The target is an EthD family reductase.

Target sequence: MYRVTILYPHAEGKRFDLDYYVQKHVPMVRALLGPFGLRSAEVAEGLPRNGAPPPFVVIASMTFDSLEDFQRGMAQHGRQINEDLPSYTDMKPTFQVSRIL

Starting nanobody (VHH), with each chain numbered sequentially: QVQLQESGGGLVQPGGSLRLSCAASGFTFSDYNMSWVRQAPGEGREWVSFISADGSRIYYADSVKGRFTIARDNVKNTLYLLMDSLKSDDTAVYYCAKMPDLGEPFLGPYWGQGTQVTVSS

Folding the sequences together gives this model.
Amino acid sequence: MYRVTILYPHAEGKRFDLDYYVQKHVPMVRALLGPFGLRSAEVAEGLPRNGAPPPFVVIASMTFDSLEDFQRGMAQHGRQINEDLPSYTDMKPTFQVSRIL
Amino acid sequence: QVQLQESGGGLVQPGGSLRLSCAASGFTFSDYNMSWVRQAPGEGREWVSFISADGSRIYYADSVKGRFTIARDNVKNTLYLLMDSLKSDDTAVYYCAKMPDLGEPFLGPYWGQGTQVTVSS
């Protein structure tokens, strides 16, 4: 199994609309990628560290049976998924693709 | 520069056949997964078929399974789509797509210019 991790780094002056992300964006992604072998999608909110902001305000992950499944889904729905980004954030996410041991 | 040149589209009657080709250059073709994607008028893009870099893993959308065959020739740097038993619902512009590298998983595929397939009676 494979994991695609999305990390939204904290940056001063940037916004992240967590309610939209959890209530609108992630459900849309689940619906669009579910037919392409998406097994789970999880969202984690970063917690403050002694009053300091977390390194990442949000970390999300998706699990697929294969990377081919993810790529097929993104070939069909990737534009819609990516075009929704400004609706919830002006941050630039970073990514990690990993094999689950 | 990445170049993908599709050909082989045209007008065909229902039940007919077409063979699409995609000539690739500007990248190491054998290192990349490839797809065929189609877009009907007024519709979003629909993934049609996928083939892994070495040709060992092949997938089809349910709507084309058993009728379409994807193949690649890593010596000639060419992707193919053999389309049999064509239906009016298959009418679309067909795009060859170079799938992104895993280092950039959310970049969209690189698309060719497309070739028109029209199935009408």

All structures and binding changes here are computed and scored by a predictive model, not measured at the bench.

The first mutant is L102→F + P105→V, both in the binder's CDR3. L102 rests on target L67, and P105 on target F70, F95 and V97. By the score, the mutant is level with the starting design, which remains the reference. F102 reaches on to target Q71 and V97, while V105 keeps only F70, so gains and losses may cancel.

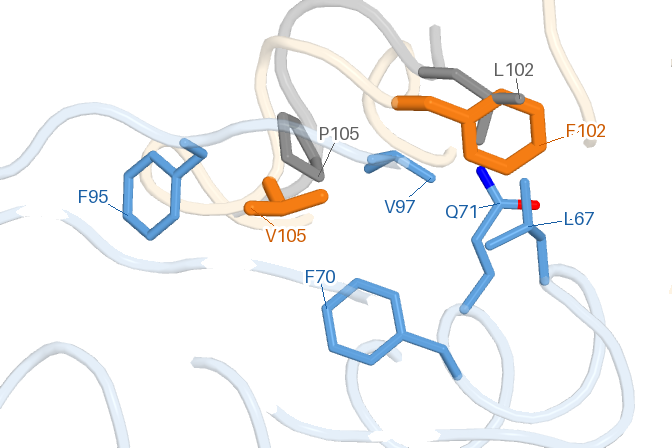
L102→F and P105→V, old side chains gray and new ones orange, with target L67, F70, Q71, F95 and V97 in blue. These views use one predicted model apiece and draw its polar contacts as dashes; a bond that most other predictions lack is treated as absent in the text.

Next is M99→Q + F106→L. Binder M99 lies against target Q71 and A75. F106 sits among the target's nonpolar V4, I6, M62, F70, M74 and F95, with a backbone hydrogen bond to N82. The score is essentially unchanged. L106 only grazes target F95, but Q99 hydrogen-bonds to the backbone of target Q71, perhaps offsetting the lost packing.

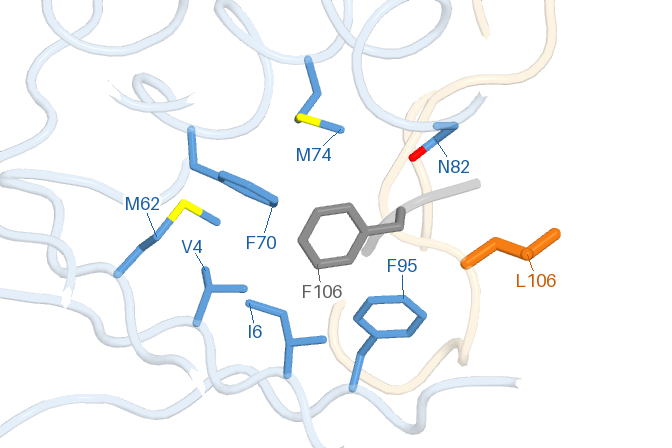
F106→L among target V4, I6, M62, F70, M74 and F95.

P100→A + E104→D + F106→N alters three CDR3 residues. P100 has a backbone hydrogen bond with target Q71, E104 has no lasting partner, and F106 occupies the nonpolar cluster. This mutant roughly ties with the reference. A100 keeps the bond, while D104 and N106 hold nothing steadily and P105 loses its contacts. Binder L107 now meets target F70, and framework V37 meets target A75, suggesting that rearrangement compensates.

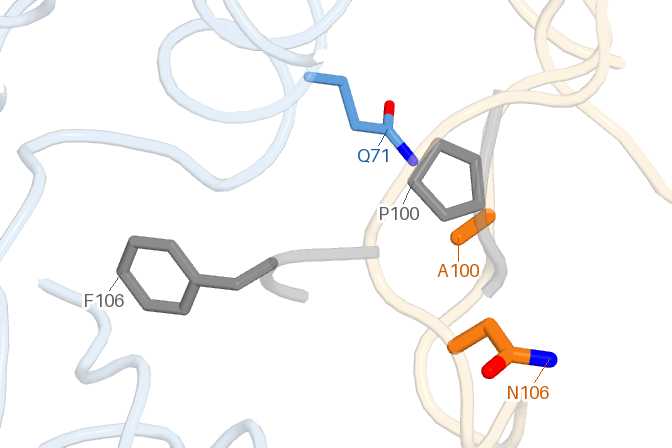
F106→N and P100→A with target Q71, the old binder superimposed on the new pose.

In F50→W + P105→Y, CDR2's F50 starts against target E68 and R72, and P105 against target F70, F95 and V97. The mutant is inferior by the score. The model cannot place it reliably, so its contacts are unknown. Either larger ring might crowd its site.

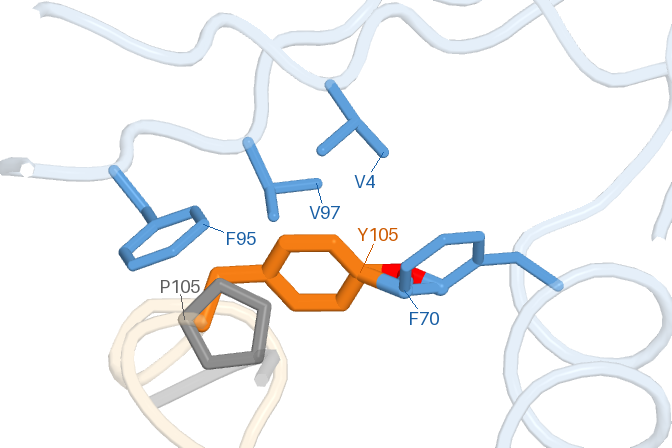
P105→Y beside target V4, F70, F95 and V97.

R57→T + F106→Y changes a CDR2 arginine salt-bridged to target E68, along with the ring in the nonpolar cluster. The score hardly moves. T57 merely brushes target E68, and Y106 skims target N82 and F95. The contacts do not explain why these losses are tolerated.

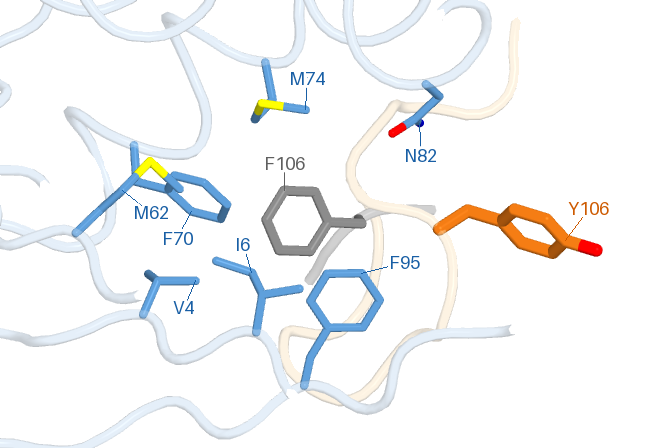
F106→Y with target F70, M74, N82 and F95.

Now take Y59→N + P105→L. Y59, in CDR2, leans on target E68 and R72, while P105 touches target F70, F95 and V97. The result is inferior to the reference, with no dependable binding geometry. Asparagine may be too small to replace the ring's packing, though leucine at 105 could also contribute.

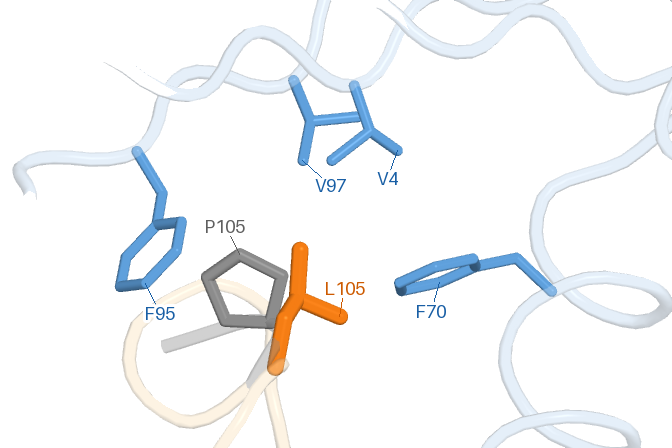
P105→L near target V4, F70, F95 and V97.

N33→H + P100→L replaces two hydrogen-bond partners of target Q71, one in CDR1 and one in CDR3. The score rates this mutant inferior, and its placement is uncertain. Histidine may not reproduce asparagine's bonding geometry, or leucine may be too bulky where alanine is tolerated.

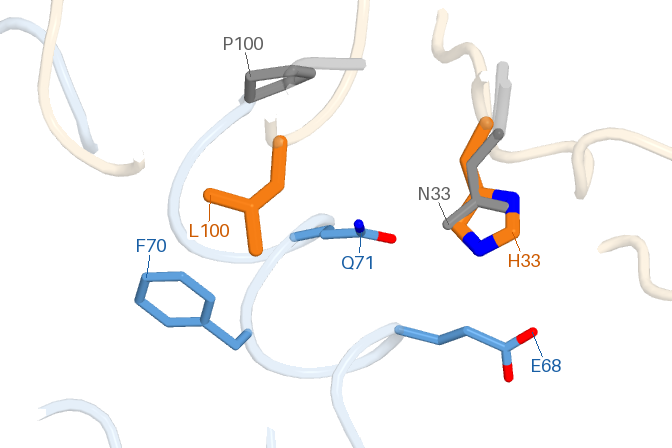
N33→H and P100→L with target E68, F70 and Q71.

N33→L + Y59→A + F106→Y spans all three CDRs. N33 bonds to target Q71, Y59 covers target E68 and R72, and F106 fills the nonpolar cluster. The combination scores as inferior and yields no trustworthy pose. Since F106→Y is tolerated in an earlier mutant, suspicion falls on losing the amide at 33 or the ring at 59.

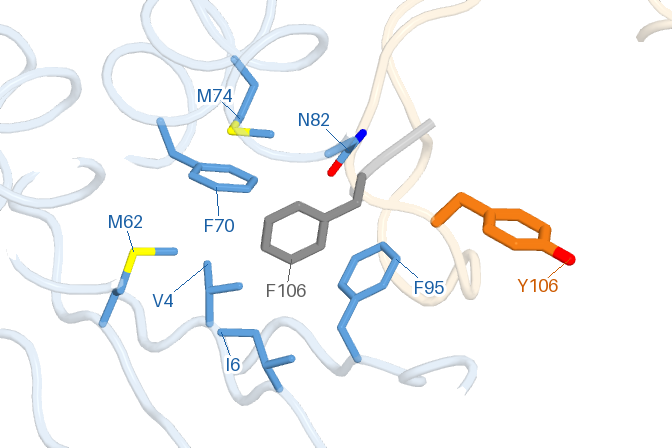
F106→Y amid target V4, I6, M62, F70, M74 and F95.

In S52→T + L102→W, the CDR2 serine has no stable contact, and L102 touches target L67. This mutant is superior by the score and becomes the reference. T52 meets target E68, W102 spans target L67 and Q71, and binder F50 also gains Q71. The added methyl group and broad indole probably cover the target helix more fully, but their shares cannot be separated.

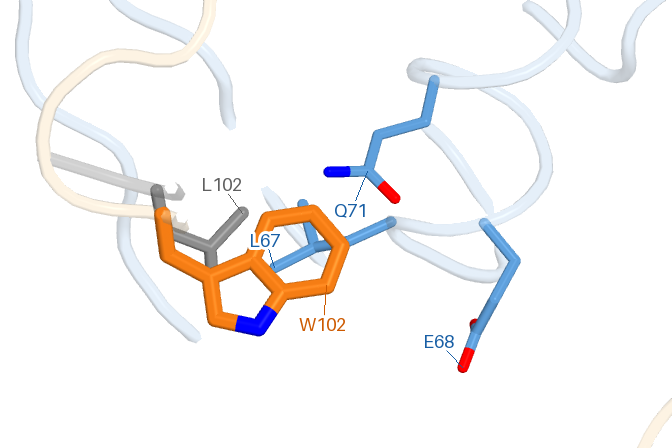
L102→W beside target L67, E68 and Q71.

M99→E + W102→L changes the methionine lying on target Q71 and A75 and the tryptophan on target L67 and Q71. Against the new reference it is inferior, and no pose is convincing. It gives up the indole and puts a charge at a packing position, where shedding water is likely to be costly.

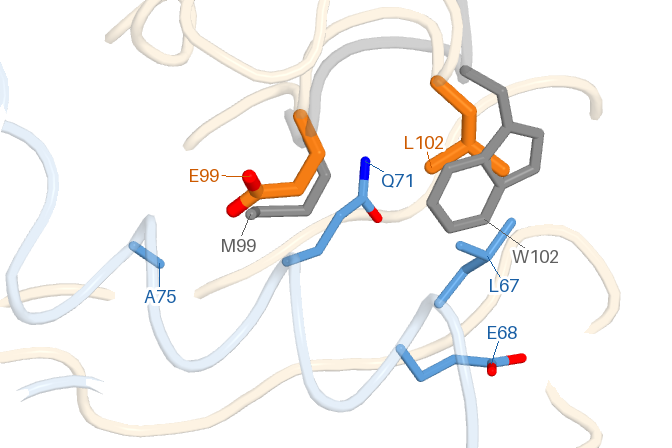
M99→E and W102→L with target L67, E68, Q71 and A75.

With N33→T + W102→I, both old residues contact target Q71, and W102 also covers target L67. The mutant proves far inferior, and the model settles on no clear arrangement. Threonine may fall short of the hydrogen bond, while isoleucine offers less surface than tryptophan.

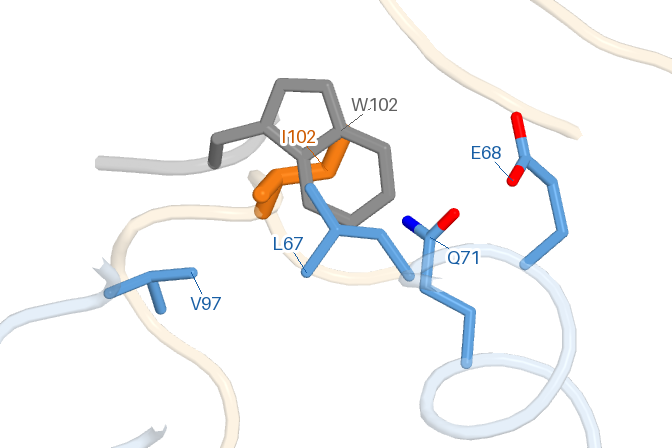
W102→I near target L67, E68, Q71 and V97.

Consider N33→S + F50→V + R57→S. In this reference, N33 bonds to target Q71, F50 lies across target E68, Q71 and R72, and R57 only grazes E68. By the score, the mutant is far inferior. Its new contacts cannot be trusted, but shortening three side chains plausibly leaves the helix poorly covered. Position 57 is the least likely cause, given the earlier tolerance of threonine.

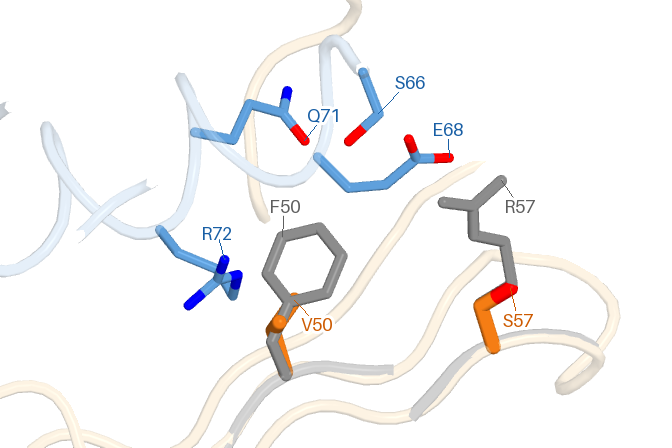
F50→V and R57→S with target E68, Q71 and R72, the mutant superimposed on the earlier design's pose.

M99→E + W102→L + F106→L alters CDR3's contacts with target L67, Q71, A75 and the nonpolar cluster. It comes out far inferior, without a reliable pose. The drop exceeds that of M99→E + W102→L alone, suggesting that the F106 ring matters in this setting, although leucine is tolerated there alongside M99→Q.

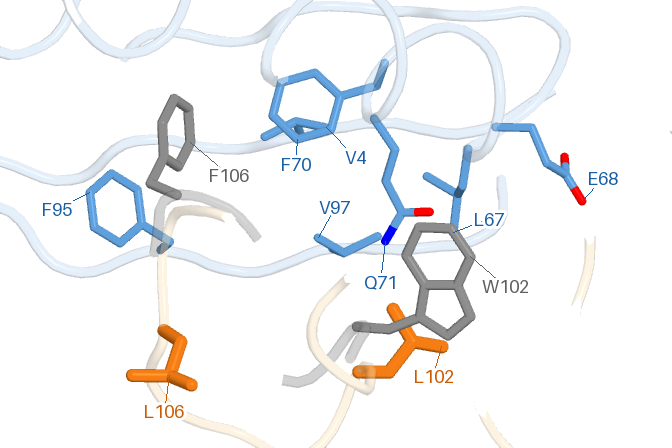
F106→L and W102→L with target L67, F70, Q71 and F95, the mutant overlaid on the earlier design's pose.

In R57→K + P100→A + E104→Q, R57 starts in light contact with target E68, P100 has its backbone bond with target Q71, and E104 lacks a steady partner. The score finds the mutant superior, and all three changes pass into the reference. K57 forms a salt bridge with target E68, A100 preserves the backbone bond, and Q104 stays unengaged. The bridge may help, as might a freer loop or one less negative charge.

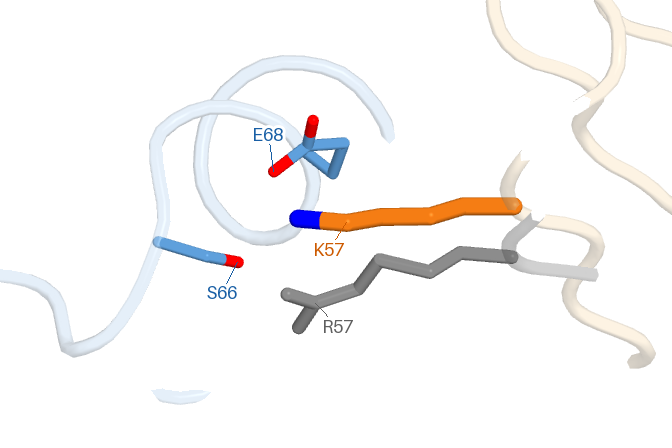
R57→K beside target S66 and E68.

M99→E + F106→N replaces the methionine on target Q71 and A75 and the phenylalanine in the nonpolar cluster. The outcome is far inferior, and the binder's position is unresolved. F106→N and the neutral M99→Q each appear in a tolerated mutant, so the charge at 99 is a likely culprit, perhaps compounded by losing the ring.

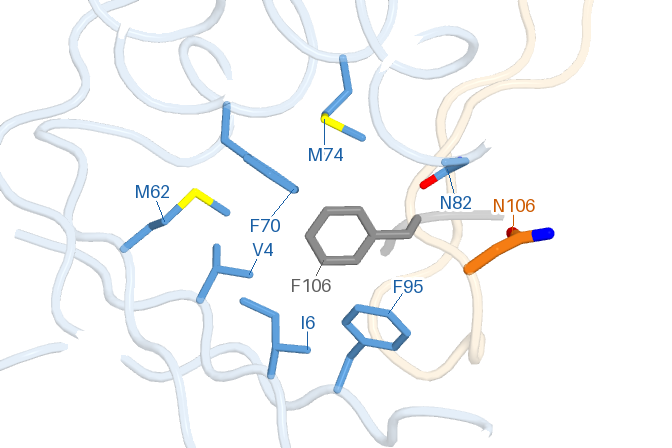
F106→N among target V4, I6, M62, F70, M74 and F95.

M99→L + W102→V changes two neighbours of target Q71, with M99 also on target A75 and W102 on target L67. This pair scores as far inferior. Both new residues keep those partners, and V102 adds target V97, so their contacts alone do not explain the drop. Elsewhere, backbone hydrogen bonds appear, but binder T52, P105 and F106 lose target E68, V97 and V4, respectively, possibly reflecting a poorer overall fit.

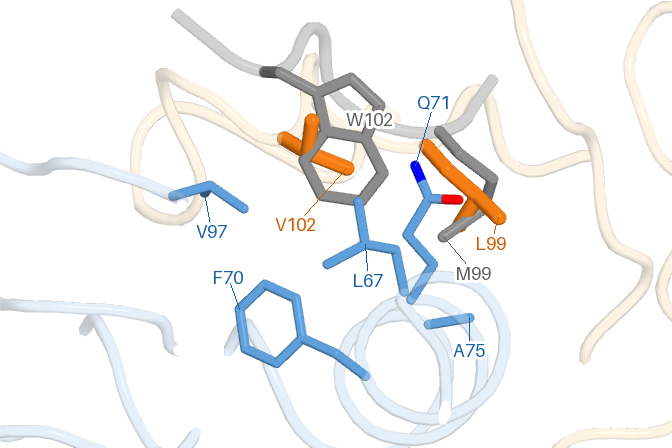
M99→L and W102→V with target L67, Q71, A75 and V97.

In K57→R + G108→L, K57 is salt-bridged to target E68, and CDR3's G108 just brushes target N82. Superior by the score, this mutant takes over as the reference. R57 keeps the bridge and also lies against E68, which gains a hydrogen bond from binder Y59. L108 settles on target G78 and N82, while binder L107 replaces P105 on target F70, F95 and V97. Leucine plausibly fills the space left by the target's helical glycine, though either change could supply the gain.

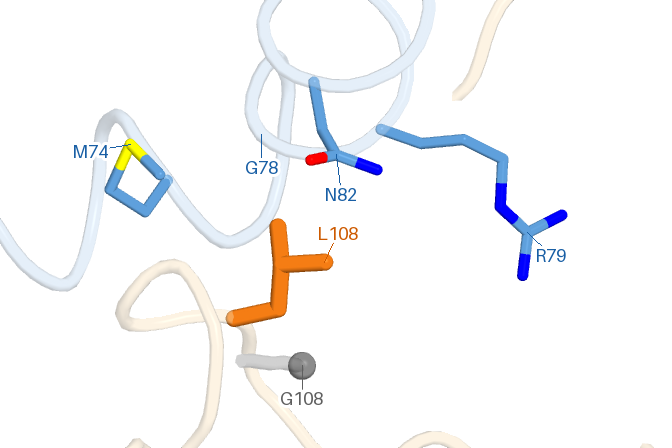
G108→L beside target M74, G78, R79 and N82.

W102→V + P109→W acts on CDR3, where W102 now covers target L67, Q71 and V97, and P109 touches target M74. The mutant is far inferior and cannot be placed with confidence. Both mutants carrying V102 fare badly, which points to the lost indole, but a bulky residue at 109 could also disturb the loop.

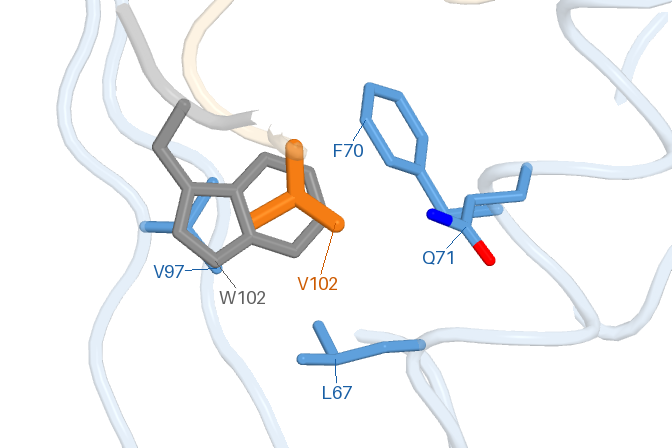
W102→V near target L67, F70, Q71 and V97.

In Y59→L + L107→V, Y59 hydrogen-bonds to target E68 and rests against it and R72, while L107 covers target F70, F95 and V97. The score judges the mutant far inferior. L59 retains only target R72, and V107 has no lasting contact, with binder P105 returning to the vacated patch. Losing the tyrosine's hold and the leucine's reach may both matter.

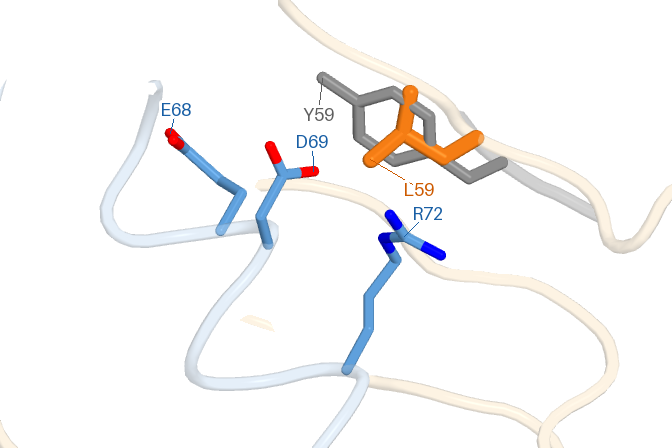
Y59→L with target E68, D69 and R72.

The best design overall is therefore the reference carrying S52→T + P100→A + L102→W + E104→Q + G108→L, with position 57 back at arginine. It is far superior to the start by the score, and its interface is predicted with moderate confidence.

Its sequence: QVQLQESGGGLVQPGGSLRLSCAASGFTFSDYNMSWVRQAPGEGREWVSFITADGSRIYYADSVKGRFTIARDNVKNTLYLLMDSLKSDDTAVYYCAKMADWGQPFLLPYWGQGTQVTVSS

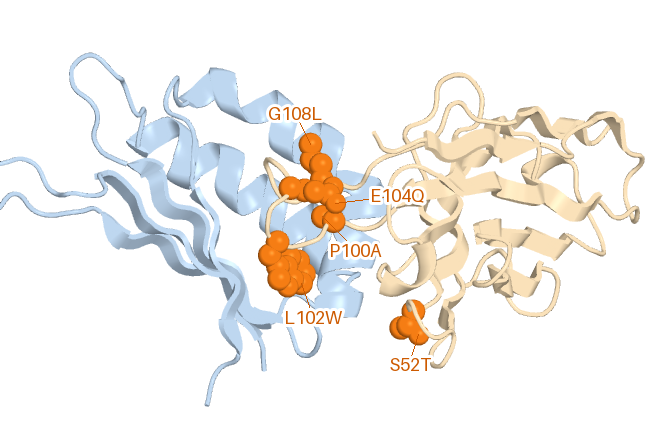
The final complex, with the target pale blue, the binder pale orange, and side chains that differ from the start as orange spheres.

Against this target, the predictions favor a binder that covers the helical face around E68, Q71 and R72 with both polar and aromatic groups. On the binder, that means a hydrogen-bonding asparagine at 33, phenylalanine at 50 and tyrosine at 59. Every mutant replacing one of these is inferior, although none is changed alone. Threonine at 52 and a positive residue at 57 add contacts with target E68, though the salt bridge appears dispensable in the starting design. Framework W47 rests on target F36, R72 and Q76, but its importance is untested.

In CDR3, the predictions favor uncharged methionine at 99, compact alanine or proline at 100, and a broad tryptophan at 102. Nonpolar F106, L107 and L108 then cover the target surface that includes F70, G78, N82, F95 and V97. Position 106 tolerates substitution in the starting design despite its many contacts, so a well-packed residue is not necessarily an essential one.

The changes to avoid, as far as these combined mutants can show, are glutamate at 99, smaller aliphatic residues in place of W102, and replacements of N33, F50 or Y59. With less evidence, the predictions also disfavor leucine or tyrosine at 105, leucine at 100, valine at 107 and tryptophan at 109.